# Editing a minibinder for a Tetrahymena target

The target is the oxalate/formate antiporter protein from Tetrahymena thermophila.

Target sequence: MIQQIKKYNNLEEFKSSSLLSLQVLHIQMRKIGDEGASGLGSALANCINLSNLTLELSYNQIGAIGASGLGSALANCINLSNLTLDLGENQIGDEGASGLGSALANCINLSNLTLDLEQKQFICFGL

Starting binder: EKKKEDDRFLDLLLEFLEVFRESLIENGQEDLVIRLKFGSFEIKIYTGRDQFDEKIEELRELKRQ

In silico complex, binder last:
Amino acid sequence: MIQQIKKYNNLEEFKSSSLLSLQVLHIQMRKIGDEGASGLGSALANCINLSNLTLELSYNQIGAIGASGLGSALANCINLSNLTLDLGENQIGDEGASGLGSALANCINLSNLTLDLEQKQFICFGL
Amino acid sequence: EKKKEDDRFLDLLLEFLEVFRESLIENGQEDLVIRLKFGSFEIKIYTGRDQFDEKIEELRELKRQ
Repeated sequence: MIQQIKKYNNLEEFKSSSLLSLQVLHIQMRKIGDEGASGLGSALANCINLSNLTLELSYNQIGAIGASGLGSALANCINLSNLTLDLGENQIGDEGASGLGSALANCINLSNLTLDLEQKQFICFGL
Repeated sequence: EKKKEDDRFLDLLLEFLEVFRESLIENGQEDLVIRLKFGSFEIKIYTGRDQFDEKIEELRELKRQ
């Protein structure tokens, strides 16, 4: 039986949805900052039946506090087994990387983790 | 200056992996497959204590080059 993927690109819409019913979730957000990341984390902490999560949060000006908060919130998703977390082109820093490391280790049923912390460099060429 | 930015990216990856490894050992978790993207680096780690340490050491060697 294949579960339906629920997709959100609006934080208010996600927050007002039936969070307990979500099992496979794909969220893509833009320009949410640390405050938006914290709000997203709080909503995700209520998704206790979530098994698969993709967060596309590149270019969101998320710092160490937002990143650590997201990681800690995901530890409440005790059924989470597959996580893709794209935090590329944010302001995570050493503190954010450390916070994510300790927090995501608390996702005790996690079988697959894809984490992207990429900071794009100037690519001179490749043509 | 550009070399310092490259070192910061590897430091970020190492910081995550070292803390994550310590926490996984504490939790006894053994079935995690880790796929990390960091610039051009893509690392697939099959969890088992020895494989995790091998990958961390590989990254430390890359940083020294």

Every structure and outcome here is computed, not measured in an assay.

## Design 1

Do tyrosine in place of the binder's Leu12 and lysine in place of Phe20 leave binding intact? No, predicted binding is far worse than for the parent, meaning the best design so far.

The binder no longer docks convincingly. Both original residues sit on its first helix, where Phe20 covers target Gly101, Leu104, Ala105 and Leu113. Burying a charge there is probably costly, though either edit could contribute.

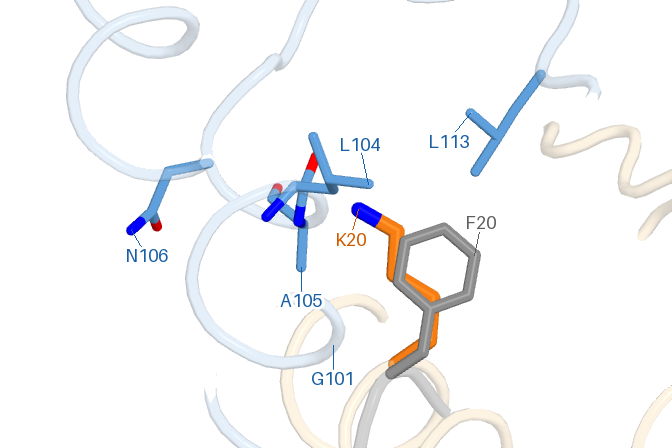
Lysine (orange) in place of Phe20 (gray), overlaid on the parent's pose, with target Gly101, Leu104, Ala105 and Leu113 (blue). Each close-up shows one of several predicted models, with close polar atoms joined by dashes; the text follows the consensus of the predictions, so the two can differ.

## Design 2

How does alanine in place of Leu12 stack up against the parent? It falls behind in predicted binding.

Leu12 rests against target Gly93, Asp94 and Ala97. With alanine, no reliable pose emerges, suggesting that a methyl group cannot reach this shallow patch.

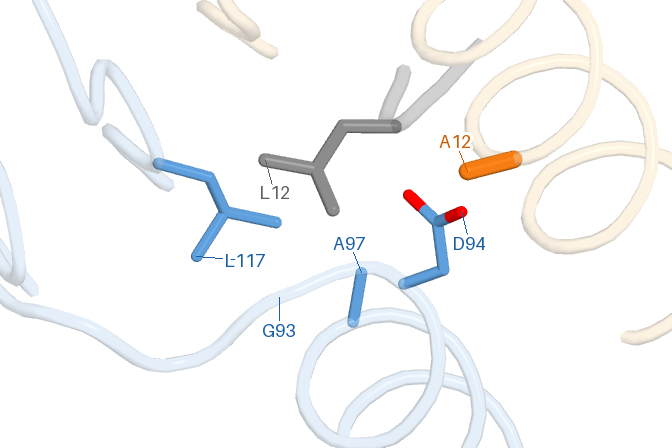
Alanine in place of Leu12, with target Gly93, Asp94 and Ala97.

## Design 3

With isoleucine in place of Ser23 and tyrosine in place of Leu24, do we lose affinity? No, predicted affinity is about the same, and the parent stays.

On the helix, Ile23 sits closer against target Ser102 and Ala105, while Tyr24 only grazes Ala105. Binder Asn27 and Gln29 lose hydrogen bonds to the target's backbone, so gains and losses may cancel.

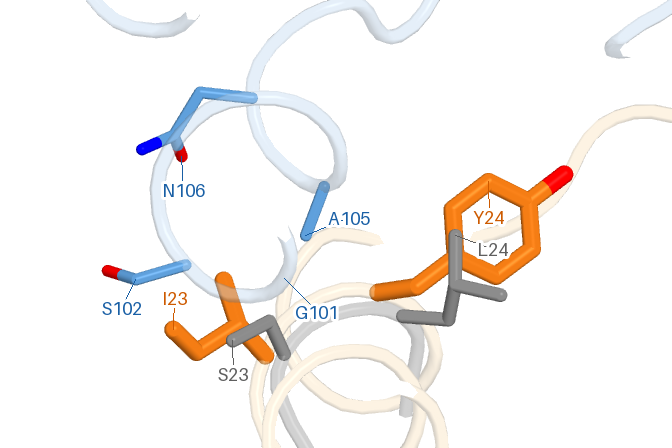
Isoleucine and tyrosine in place of Ser23 and Leu24, with target Ser102 and Ala105.

## Design 4

Is proline in place of Leu24 harmful or helpful to the complex? Harmful, by prediction.

Leu24 touches target Ala105, whereas the proline design has no clear placement. Proline lacks the backbone hydrogen that helices rely on, so it probably distorts this one.

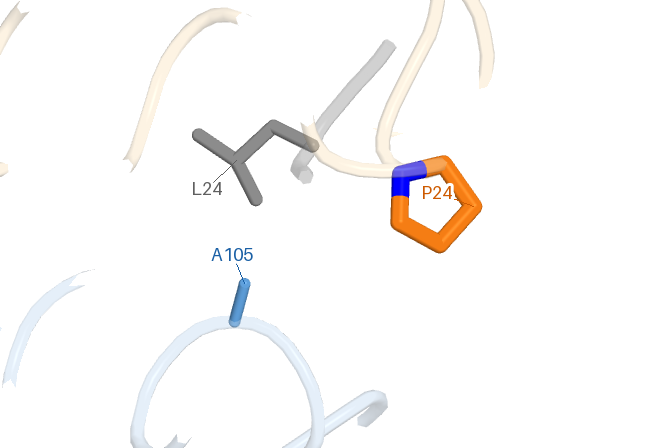
Proline in place of Leu24, overlaid on the parent's pose, with target Ala105.

## Design 5

Is glutamine in place of Phe38 deleterious to binding? Yes, modelled binding weakens.

Phe38, on the binder's first strand, leans on target Leu117. Glutamine leaves the pose uncertain, perhaps because a polar amide is a poor partner for leucine.

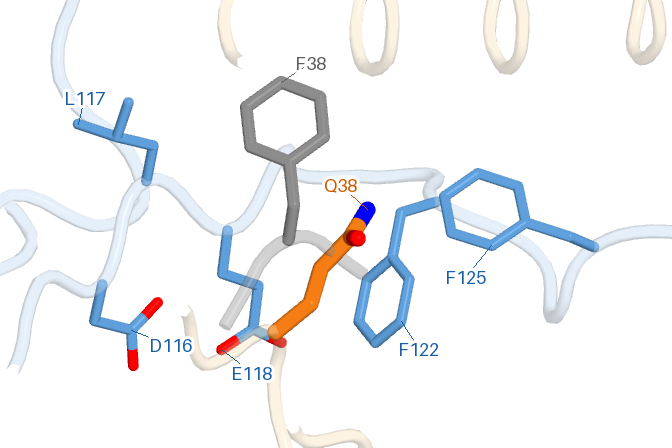
Glutamine in place of Phe38, with target Leu117 and Phe122.

## Design 6

What should we expect from arginine in place of both Leu12 and Lys37? Binding is expected to diminish.

In the parent, Lys37 pairs its backbone with target Leu115 and lies against Asp116. The new design docks unreliably. Replacing nonpolar Leu12 with a charge is the likelier cause, though neither edit is tested alone.

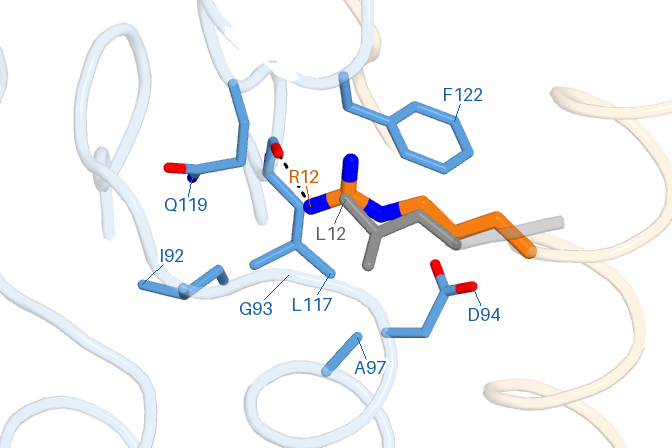
Arginine in place of Leu12, with target Gly93, Asp94 and Ala97.

## Design 7

Does methionine in place of Val19 leave binding intact? Yes, predicted binding is essentially untouched, and the edit is not kept.

This helix position retains target Gly101 and Ser102 but loses Ser98. Contacts appear near the binder's N-terminus while Leu12 and Glu15 shed some, apparently an even trade.

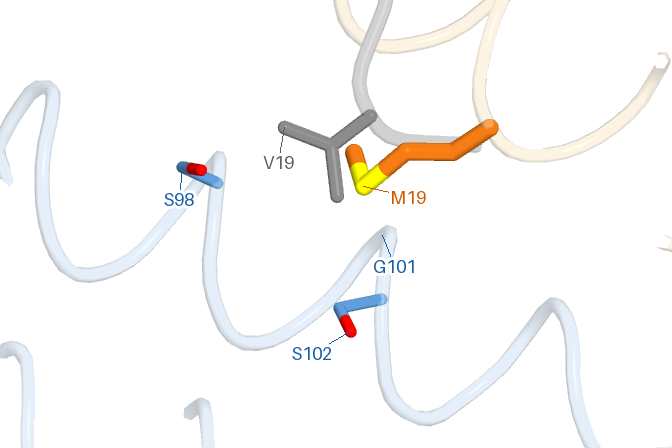
Methionine in place of Val19, with target Ser98, Gly101 and Ser102.

## Design 8

How do tryptophan in place of Gln29 and valine in place of Leu32 compare with the parent? They trail it in predicted binding.

In the parent's loop, Gln29 hydrogen-bonds to the backbone of target Leu110, and Leu32 lies along Leu110, Ser111 and Asn112. The edited binder finds no dependable pose. Tryptophan may be too bulky, or valine too short.

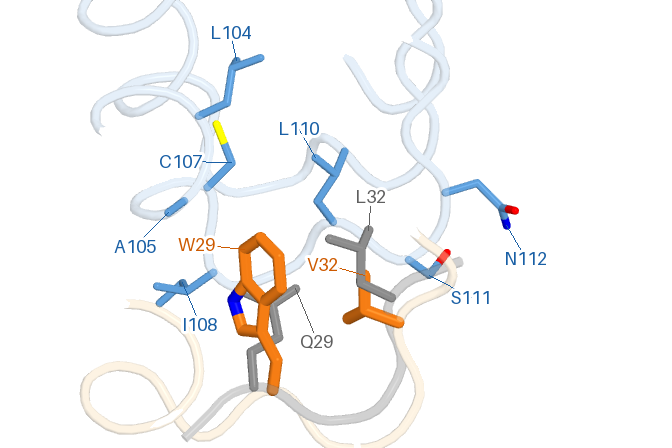
Tryptophan and valine in place of Gln29 and Leu32, with target Ile108, Leu110 and Ser111.

## Design 9

Do phenylalanine in place of Leu12 and arginine in place of Gln29 cost affinity? No, modelled affinity holds roughly level, so the starting binder remains the parent.

Arg29 hydrogen-bonds to the backbone of target Cys107, Ile108 and Leu110. Phe12, however, keeps only target Ala97, and binder Glu15 and Phe16 lose contacts. A better-anchored loop may offset a looser helix.

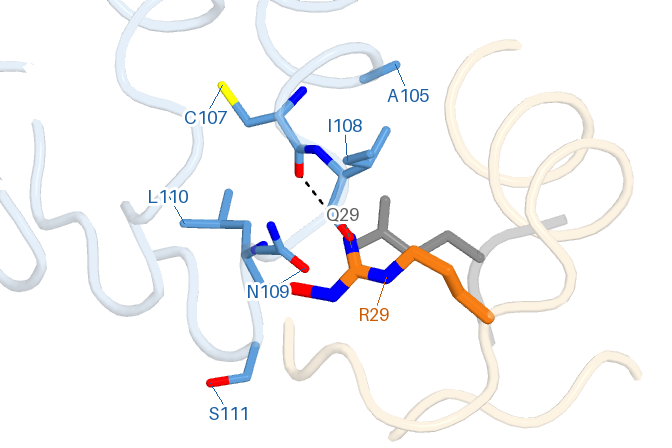
Arginine in place of Gln29, with target Cys107, Ile108 and Leu110.

## Design 10

Do isoleucine in place of Val33 and methionine in place of Ile43 harm or help the complex? They are predicted to help, and this design becomes the parent.

The contacts do not explain why. Val33 makes backbone hydrogen bonds with target Ser111 and Leu113, whereas Ile33 merely brushes Ser111 and Asn112. Position 43, on the second strand, has no lasting target contact before or after.

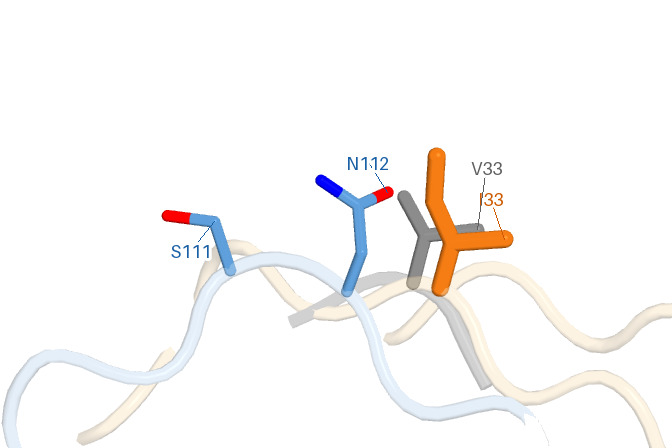
Isoleucine in place of Val33, with target Ser111 and Asn112.

## Design 11

Is serine in place of Glu15 deleterious to binding? No, it is predicted to be advantageous, and it carries forward.

Glu15 presses against target Asp94, Ala97 and Ser98. Ser15 still meets Asp94 and adds a backbone hydrogen bond to Ser98. Removing a negative charge beside Asp94 plausibly eases repulsion, although binder Asp11 now sits near it.

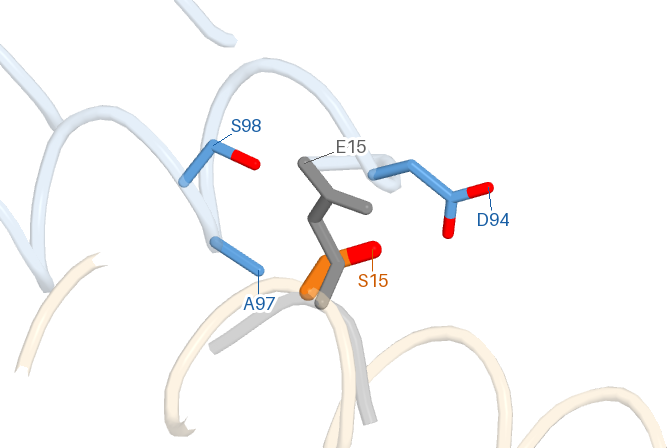
Serine in place of Glu15, with target Asp94, Ala97 and Ser98.

## Design 12

What is the expected effect of tyrosine in place of Ser15, serine in place of Val19, asparagine in place of Phe20 and histidine in place of Ser40? Predicted binding drops sharply.

No credible pose remains. Val19 and Phe20 cover the target helix around Gly101, so polar replacements probably weaken that nonpolar seal. Tyr15 could also crowd target Asp94, while Ser40, in a loop, has no regular contact to lose.

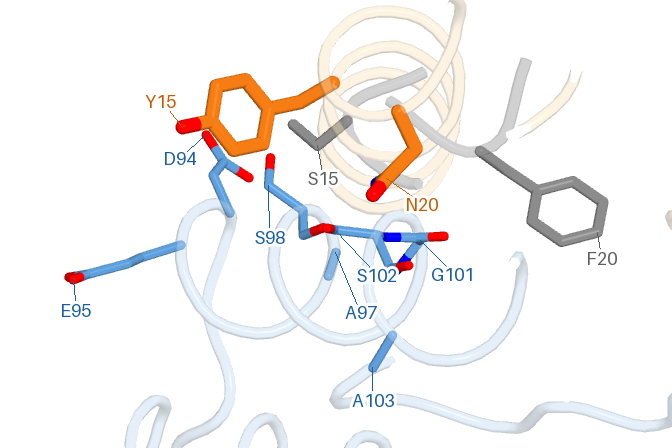
Asparagine and tyrosine in place of Phe20 and Ser15, overlaid on the parent's pose, with target Asp94, Ser98 and Gly101.

## Design 13

Does binding survive lysine in place of Leu36 and arginine in place of Lys37? No, it is predicted to be severely impaired.

In the parent, Leu36 meets target Leu113, and Lys37 pairs with the backbone of Leu113 and Leu115. The pose now becomes uncertain. A charge facing leucine is a natural suspect, but Arg37 also appears in design 6 and cannot be cleared.

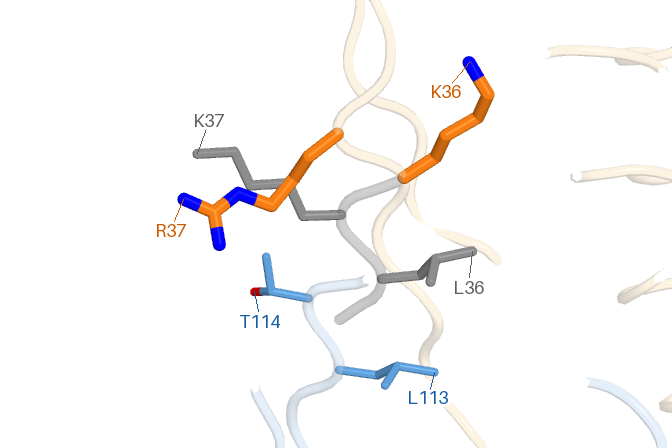
Lysine and arginine in place of Leu36 and Lys37, overlaid on the parent's pose, with target Leu113 and Thr114.

## Design 14

How does the binder fare with leucine in place of Ile34, isoleucine in place of Arg35, alanine in place of Gly39 and glycine in place of Ser40? Its computed binding lags the parent's.

The pose shifts, and position 35 pairs with target Leu113 and Leu115 instead of Ser111 and Leu113. Leu34 settles onto Leu113, but binder Leu36 and Phe38 lose their contacts with target leucines, which may outweigh the gains.

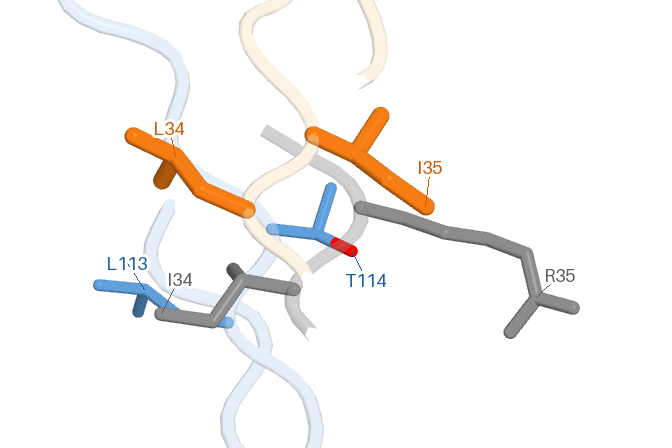
Leucine and isoleucine in place of Ile34 and Arg35, with the parent overlaid on the new pose beside target Leu113 and Thr114.

## Design 15

Do we lose affinity with glutamate in place of Arg8, tryptophan in place of Phe16, valine in place of Ile33 and glutamate in place of Lys37? Yes, predicted affinity falls steeply.

The design has no trustworthy pose. Phe16 nestles among target Ala97, Leu100, Gly101, Leu113 and Leu115, where tryptophan may not fit. The glutamates might also repel target Asp116 and Glu118, so no single edit can be blamed.

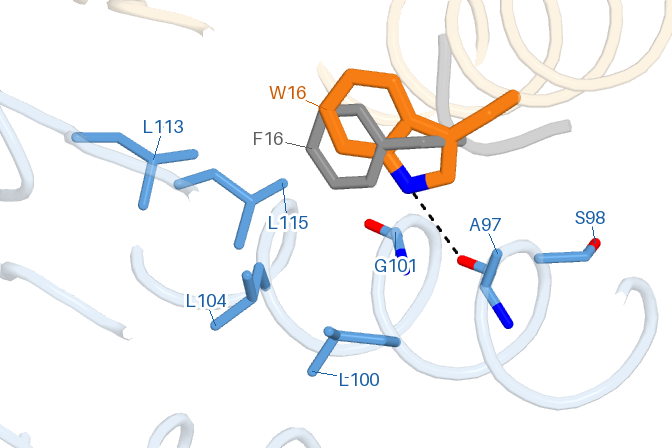
Tryptophan in place of Phe16, with target Ala97, Leu100, Leu113 and Leu115.

## Design 16

Are serine in place of Phe9, glutamate in place of Ser23, lysine in place of Glu26 and arginine in place of Gln29 harmful or helpful? Helpful to predicted binding, and all are kept.

The pose shifts. Where Gln29 only skims target Ile108, Arg29 hydrogen-bonds to the backbone of Cys107, Ile108 and Leu110. On the helix, Ser9 gains a bond to target Gln119's backbone, Glu23 rests on target Ala105, and Lys26 makes no persistent contact. Binder Asp11 also moves away from target Asp94. Any of these changes could contribute.

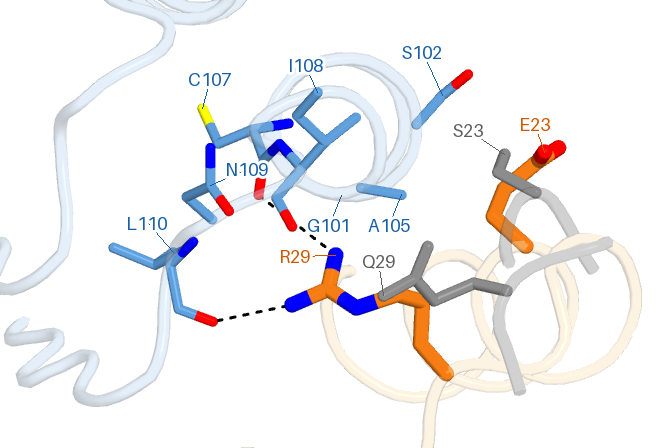
Arginine and glutamate in place of Gln29 and Ser23, with target Ala105, Cys107, Ile108 and Leu110.

## What this target wants

Design 16, which inherits the edits of designs 10 and 11, is the best overall, with a confidently modelled interface and far better predicted binding than the start.

Final binder: EKKKEDDRSLDLLLSFLEVFREELIKNGREDLIIRLKFGSFEMKIYTGRDQFDEKIEELRELKRQ

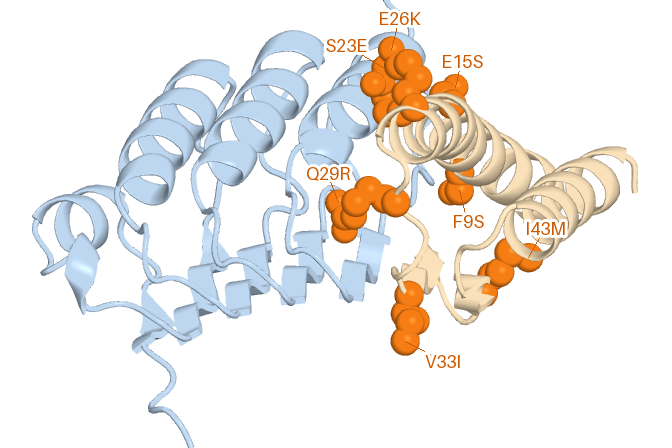
The final complex, with the target pale blue, the binder pale orange and side chains that differ from the start as orange spheres.

The predictions favor a binder helix with a nonpolar face: a sizeable hydrophobic residue at 12, phenylalanines at 16 and 20, and valine or methionine at 19. Beside target Asp94, position 15 does better with small, neutral serine than with glutamate, the only gain traced to a single edit.

They also favor a strand whose backbone at 33, 35 and 37 pairs with target Ser111, Leu113 and Leu115, supported by nonpolar binder Leu36 and Phe38. Arginine at 29 appears to suit the backbone carbonyls of the target's loop, though its benefit, like that of Ile33 and Met43, is never isolated.

They argue against alanine at 12, proline within the helix and glutamine at 38. On the weaker evidence of combined edits, they also discourage charges at 12, 20 or 36 and extra bulk at 16.